# Side-chain edits in a minibinder against an ArsR-type protein

The target was an HTH arsR-type domain-containing protein.

Target sequence: MSKQELPLVDAGQACCAPLVCAPLTEAEAGELAPLFKAIGDPVRLRLLSLIACHEGGEACVCDLTDAFELTPPTISHHLKVLKQAGLIDSQRRGTWVYYWLNPGVLERLSAVLGPRALVSA

Starting binder sequence: SNLSPKERKRAEKRIAELERQIERIDKRLDKTFAQIQELEKRVEEAKAAGDKKEARELSFLLAIASAIFMKLLKVDIDKMEELKELYRAL

In silico complex, binder last:
């Protein structure tokens, strides 16, 4: 319940407001930045969304390619970037390759976007 | 693990071999993709210039490079899957 509110700081004062949550450490930022670099592309962002929305959480490269006006090598290259970053994994099943999101990856990404406790429990 | 000492040693040797092969294939994939991107650019330039013969010749080379890339990718994925299975056995 919001009975306790942080006081407003006078705009003319030096920057002395205390932290109210734990910012990312240098090490945490170094581990997370490659994930954000991998998804910082419209095609790759759409690929992740398509994979997540396929029944069973798995998508064939053929289904993913059909969603774009890009060549199979270009789509496959984007998927390789996502896989190398640890966002997705893959398996060849016959002539086709299937892709799925790695477990917990969405939770890792979302954790950086909200406030975090000053000491992890 | 369920592996005998001899089986474990064979698995560790295969892991090292696969890791070397995957590294080589990844480098080849990067180079082949760069070639595909350059060929795509040259095809578009030839089309814009109205040079239909050049565009067709470059498109043929692009198709070859694309086929090589897709084959290498499938091999890479197969080797990575074998690598995962070996680690699970240890």
């Amino acid at each position: 319940m919001s009975k306790q509110e942080l006081p407003l700081v006078d705009a003319g004062q030096a920057c002395c407001a205390p932290l109210v949550c734990a910012p990312l450490t240098e090490a945490e930022a170094g581990e997370l930045a490659p994930l954000f670099k991998a998804i910082g592309d419209p095609v790759r962002l759409r690929l992740l969304s398509l994979i997540a929305c396929h029944e069973g959480g798995e998508a064939c490269v053929c289904d993913l390619t059909d969603a774009f006006e890009l060549t199979p090598p270009t789509i496959s290259h984007h998927l390789k970037v996502l896989k190398q970053a640890g966002l997705i994994d893959s398996q060849r099943r016959g002539t086709w390759v299937y892709y799925w999101l790695n477990p917990g990856v969405l939770e890792r990404l979302s954790a950086v976007l909200g406030p975090r406790a000053l000491v992890s429990a | 693990s369920n592996l005998s000492p001899k089986e474990r040693k064979r698995a560790e040797k295969r892991i090292a071999e696969l890791e070397r092969q995957i590294e080589r294939i990844d480098k080849r994939l990067d180079k082949t993709f760069a070639q595909i991107q350059e060929l795509e650019k040259r095809v578009e330039e030839a089309k814009a210039a109205g040079d239909k013969k050049e565009a067709r010749e470059l498109s043929f080379l692009l198709a070859i490079a694309s086929a090589i890339f897709m084959k290498l990718l499938k091999v890479d994925i197969d080797k990575m899957e074998e690598l995962k299975e070996l680690y699970r056995a240890l």

All structures and effects on binding described here were computed, and none has been tested by experiment.

## Design 1: D78W

Asp78, on the binder's second helix, formed a salt bridge with target Arg92. With tryptophan in its place, the modelled interaction got weaker. The variant could not be placed reliably on the target, but losing the negative charge beside the arginine was a plausible cause. The starting design remained the current lead.

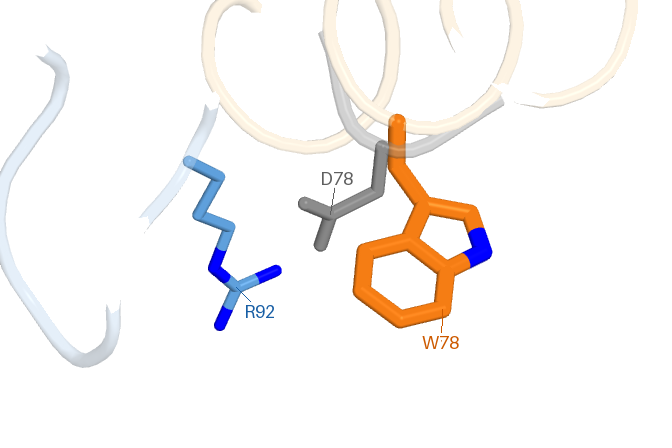
D78W beside target Arg92, with the old side chain in gray, the new one in orange and the target in blue. In every panel, a dashed line is a polar contact in that particular model; the description keeps to bonds found in a majority of the models.

## Design 2: E81R

This edit reversed the charge of binder Glu81, which rested against target Gln91 on a strand. It was predicted to be severely damaging. No dependable binding geometry emerged, though repulsion from nearby target Arg92 may have contributed.

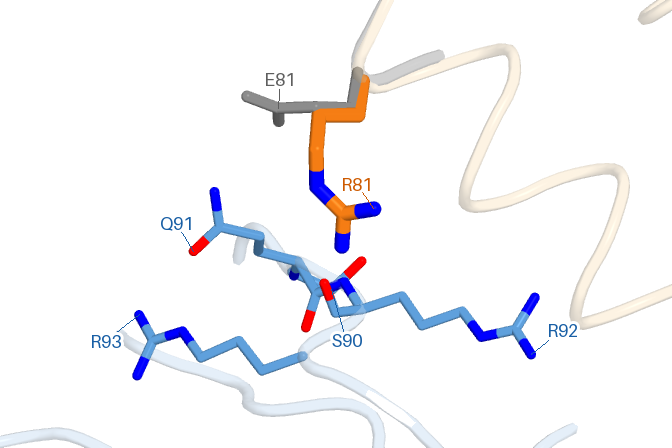
E81R laid onto the earlier design's pose, with target Ser90, Gln91, Arg92 and Arg93.

## Design 3: F69W/M70E

Both binder residues faced a target helix, Phe69 touching Pro73 and His77, and Met70 touching Pro72, Pro73 and Ser76. Replacing them made the modelled interaction much weaker and left the binder's position uncertain. A bulkier ring or a charge against the prolines could have been responsible.

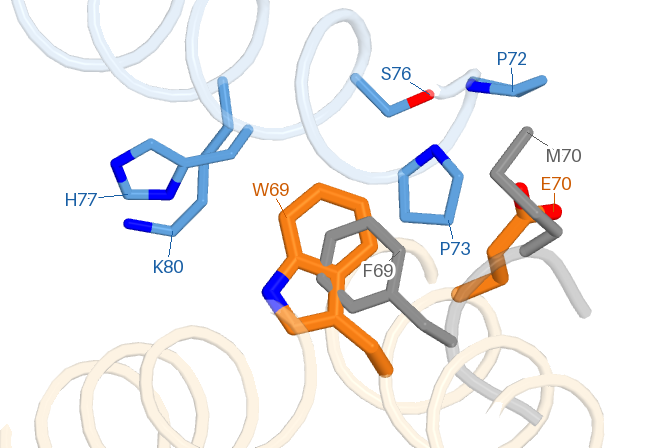
F69W/M70E with target Pro72, Pro73, Ser76, His77 and Lys80.

## Design 4: E40M

Glu40, on the binder's first helix, only grazed target Thr71 and Thr74. Methionine here was predicted to be highly damaging, and the complex had no trustworthy arrangement. Such slight original contacts did not explain so large an effect.

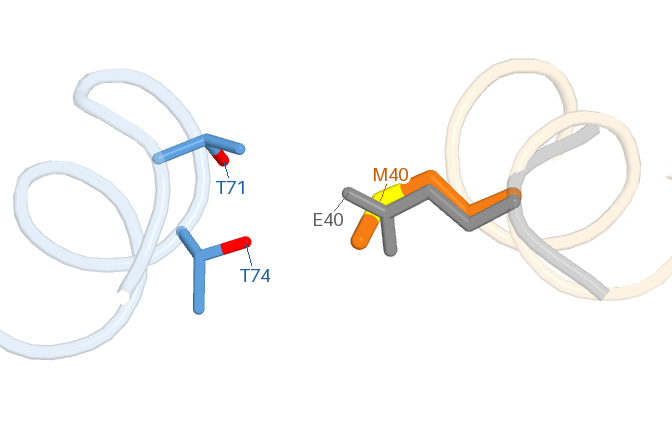
E40M laid onto the earlier design's pose, near target Thr71 and Thr74.

## Design 5: K74D

Binder Lys74 lay against target Arg92 and hydrogen-bonded to the backbone of target Thr95. When it became aspartate, the modelled interaction got stronger.

Asp74 formed a salt bridge with Arg92, so the gain probably came from replacing like charges with an attractive pair. Elsewhere, binder Asp26 gained a hydrogen bond to target Gln84, and binder Ile77 lost contact with target Gln91. This design became the current lead.

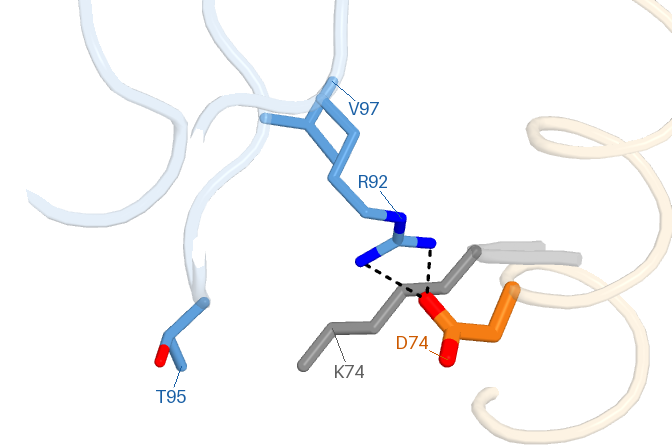
K74D with target Arg92, Thr95 and Val97.

## Design 6: M70Y

In the current lead, binder Met70 sat against target Pro72 and Pro73. Tyrosine made the modelled interaction far weaker. Its contacts could not be assigned with confidence, but a rigid, polar-tipped ring may have fitted the prolines less well than flexible, nonpolar methionine.

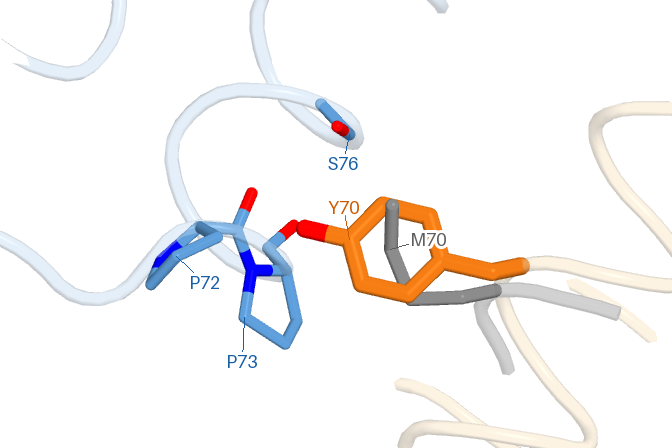
M70Y with target Pro72, Pro73 and Ser76.

## Design 7: D74S/E81K

Binder Asp74 paired with target Arg92, while binder Glu81 touched target Gln91 and hydrogen-bonded to the Arg92 backbone. Serine and lysine at these positions were predicted to be very damaging, and the binding mode was unresolved. Removing both acids and adding a positive charge near the arginine was a likely cause, although the share of each edit was unknown.

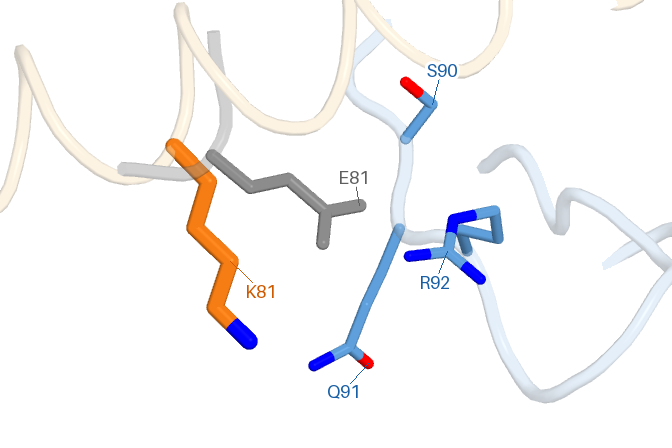
E81K with target Ser90, Gln91 and Arg92.

## Design 8: L73F

Leu73, on the binder's second helix, made contact with target Ser76. Phenylalanine was predicted to be advantageous. The ring kept that contact, and binder Ile36 now reached target Pro73. A larger nonpolar side chain may have filled the interface better and subtly adjusted how the helices sat. L73F joined K74D in the current lead.

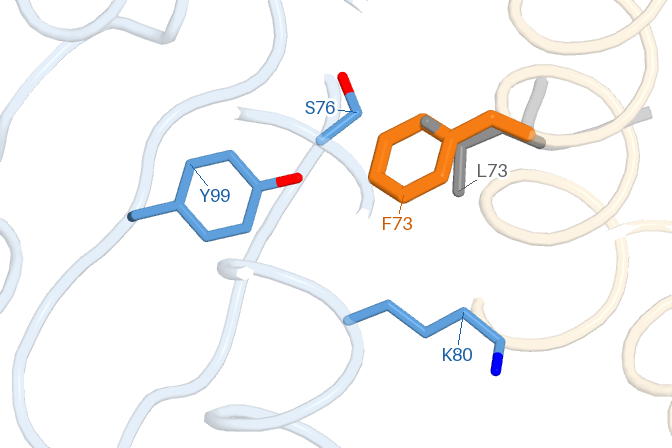
L73F with target Ser76, Lys80 and Tyr99.

## Design 9: D26S/F33Q

On the binder's first helix, Asp26 touched target Lys80 and hydrogen-bonded to Gln84, while Phe33 covered target Thr74 and His77. The modelled interaction got much weaker with serine and glutamine, and no reliable placement was found. The cost could have come from losing the acid, the aromatic surface or both.

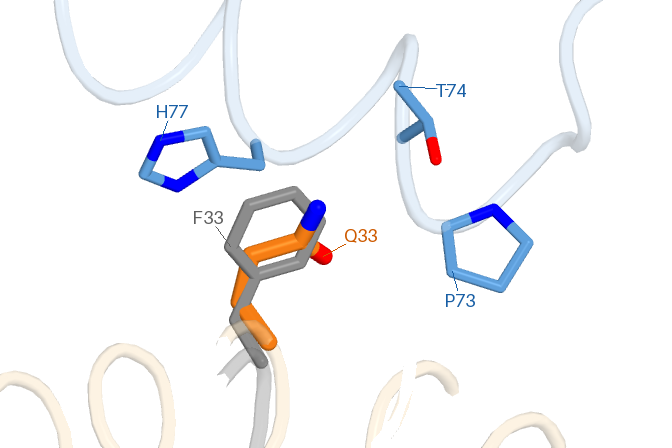
F33Q with target Pro73, Thr74 and His77.

## Design 10: D30T/E81V

Binder Asp30 formed a salt bridge with target Lys80, and binder Glu81 met target Gln91 and the Arg92 backbone. Replacing both acids was predicted to be strongly damaging.

Neither Thr30 nor Val81 kept a consistent contact, and binder Lys84 lost its hydrogen bond to the backbone of target Ser90. Binder Asp26 took over the pairing with Lys80, which suggested, without proving, that position 81 was the costlier loss.

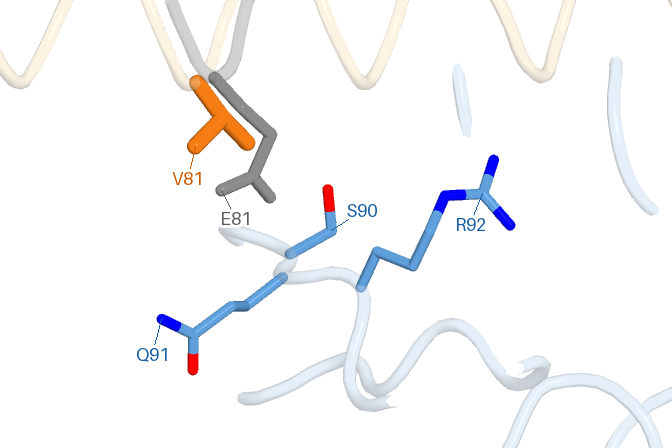
E81V with target Ser90, Gln91 and Arg92.

## Design 11: F69W/D78N

Binder Phe69 lay over target Pro73 and His77, and binder Asp78 was paired with target Arg92. Together these edits gave a far weaker modelled interaction.

Trp69 kept the old ring's partners and added target Ser76, while Asn78 offered Arg92 a hydrogen bond in place of the salt bridge. Binder Ile36, Met70 and Met80 lost contact with target Pro73, Ser76 and Lys83, respectively. Crowding by tryptophan and the missing charge were both possible causes.

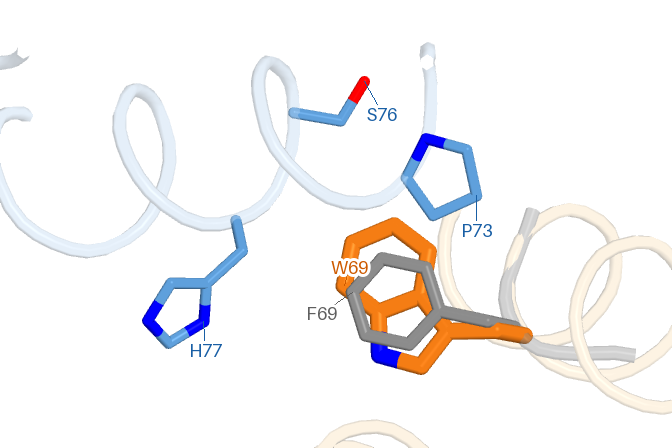
F69W with target Pro73, Ser76 and His77.

## Design 12: F73R

Arginine replaced binder Phe73, whose ring rested on target Ser76. The edit was predicted to be severely damaging. Arg73 hydrogen-bonded to Ser76 and touched target Val97, but binder Asp74 lost its salt bridge with target Arg92, and binder Met70 and Met80 lost some packing. The new contacts apparently could not offset bringing a positive charge to an already basic surface.

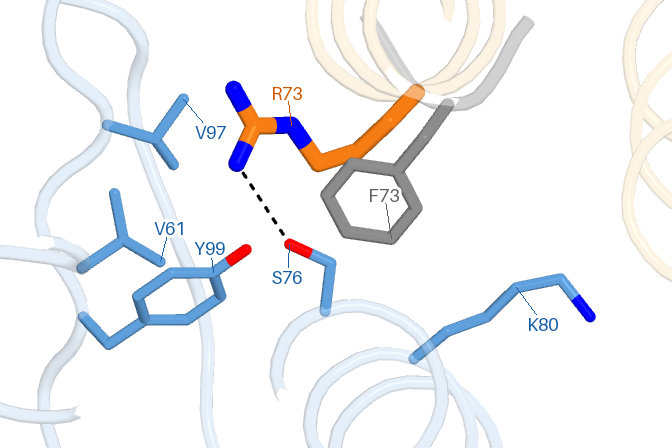
F73R with target Val61, Ser76, Lys80, Val97 and Tyr99.

## Design 13: F73Y/K84R

Binder Phe73 touched target Ser76. Binder Lys84 formed a salt bridge with target Asp89 and a hydrogen bond to the Ser90 backbone, close to the like charge of target Lys83. With both edits, the modelled interaction got weaker.

Tyr73 kept its Ser76 contact and added a hydrogen bond to target Tyr99. Arg84 stayed paired with Asp89 and close to Lys83 but lost the backbone bond. That loss, or the cost of burying a hydroxyl, may have outweighed the new bond.

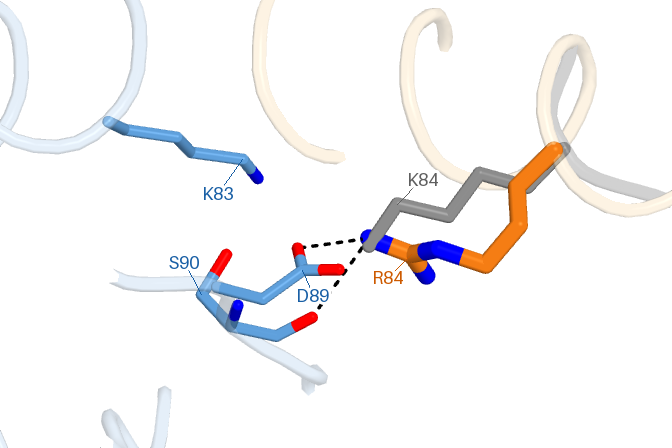
K84R with target Lys83, Asp89 and Ser90.

## Design 14: M80E/E81D

Binder Met80 leaned on target Lys83, while binder Glu81 contacted target Gln91 and the Arg92 backbone. The pair of edits was predicted to be advantageous.

Glu80 formed a salt bridge with Lys83, and the shorter Asp81 kept the backbone hydrogen bond while giving up Gln91. Target Lys80 exchanged its salt bridge with binder Asp30 for pairings with binder Asp26 and Asp76, and also met binder Phe73. Better charge matching was a likely reason, though neither edit was tested alone. Both were carried into the current lead.

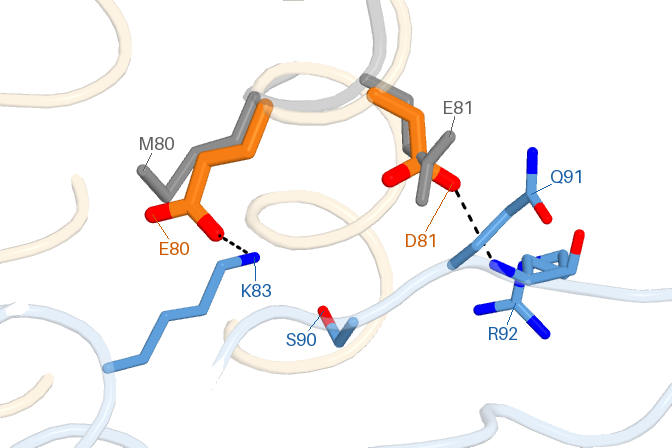
M80E/E81D with target Lys83, Ser90, Gln91 and Arg92.

## Design 15: D26E

This edit lengthened binder Asp26, which paired with target Lys80 and hydrogen-bonded to target Gln84. It was predicted to be tolerated, with little change either way. Glu26 kept the Gln84 bond, but its salt bridge and binder Phe73's contact with Lys80 were lost. Binder Asp76 may have been partner enough for that lysine. The current lead kept Asp26.

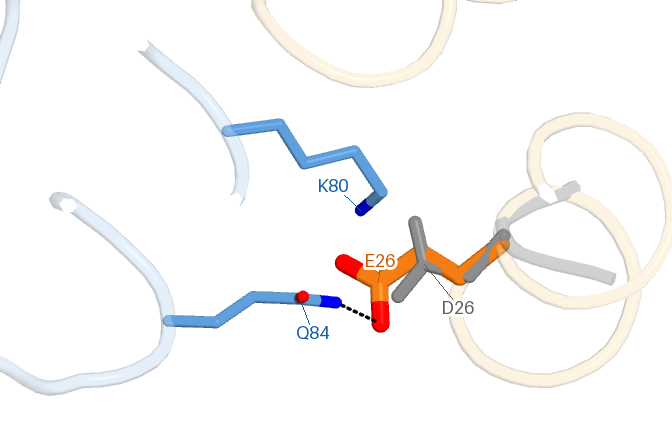
D26E with target Lys80 and Gln84.

## Design 16: D26G/F69V

Binder Asp26 engaged target Lys80 and Gln84, and binder Phe69 covered target Pro73 and His77. Shrinking both made the modelled interaction much weaker. Gly26 scarcely reached Lys80 and Val69 only brushed Pro73, although binder Phe73 now touched His77. Lost polar contacts, lost packing and glycine's tendency to loosen helices could all have contributed.

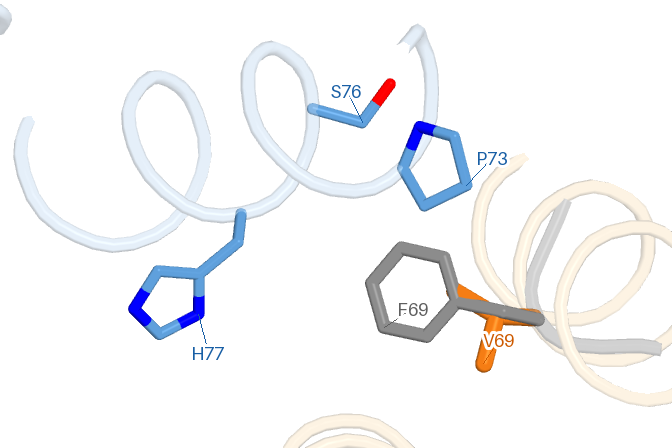
F69V with target Pro73, Ser76 and His77.

## Design 17: F69Y

A hydroxyl was added to binder Phe69, the ring over target Pro73 and His77. The modelled interaction stayed about as strong. Tyr69 kept both contacts, probably because its ring was the same size. Target Lys80 returned to binder Asp30 and left binder Asp26, Phe73 and Asp76, suggesting that it had comparable alternatives. The edit was not carried forward.

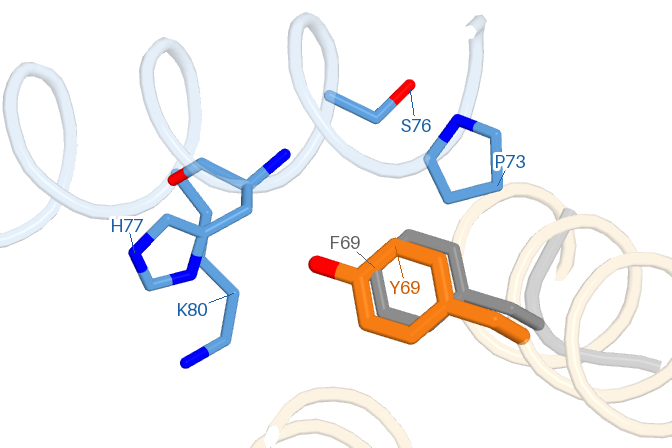
F69Y with target Pro73, Ser76, His77 and Lys80.

## The overall best design

Design 14, carrying L73F/K74D/M80E/E81D, was the best of the series. Its interface was predicted with confidence, and its modelled interaction was far stronger than that of the starting design.

Final binder sequence: SNLSPKERKRAEKRIAELERQIERIDKRLDKTFAQIQELEKRVEEAKAAGDKKEARELSFLLAIASAIFMKLFDVDIDKEDELKELYRAL

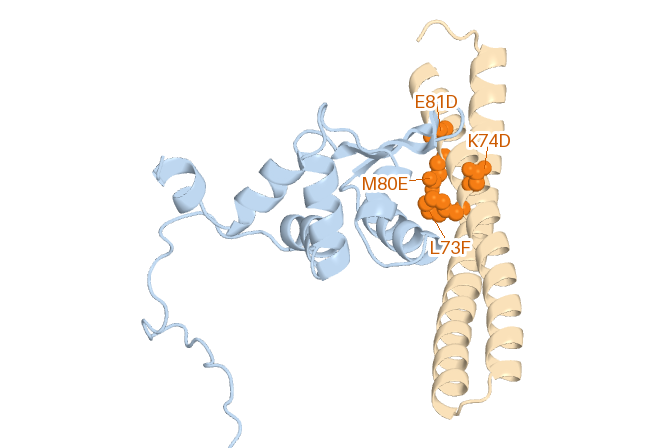
The whole final complex, with the target in pale blue, the binder in pale orange and side chains that differ from the start as orange spheres.

## What this target wants from a binder

The predictions favored acids facing the target's basic residues: binder Asp74 and Asp78 at Arg92, Glu80 at Lys83, and Asp26 and Asp76 around Lys80. Either aspartate or glutamate could reach target Gln84 from position 26, or the Arg92 backbone from position 81. Binder Lys84 supplied a positive charge where the target offered an acid, Asp89.

Along the target helix from Pro72 to His77, they favored nonpolar binder side chains of fitting size: phenylalanine or tyrosine at 69, methionine at 70 and phenylalanine at 73. Binder Phe33 and Ile36 completed this patch, and Ile77 covered target Val97 on a strand.

The predictions argued against positive charges at binder positions 73, 74 and 81, tyrosine at 70, tryptophan at 78 and, for unclear reasons, methionine at 40. Tryptophan or valine at 69 and glutamine at 33 also looked unfavorable, but the evidence was less direct because each appeared only alongside another edit.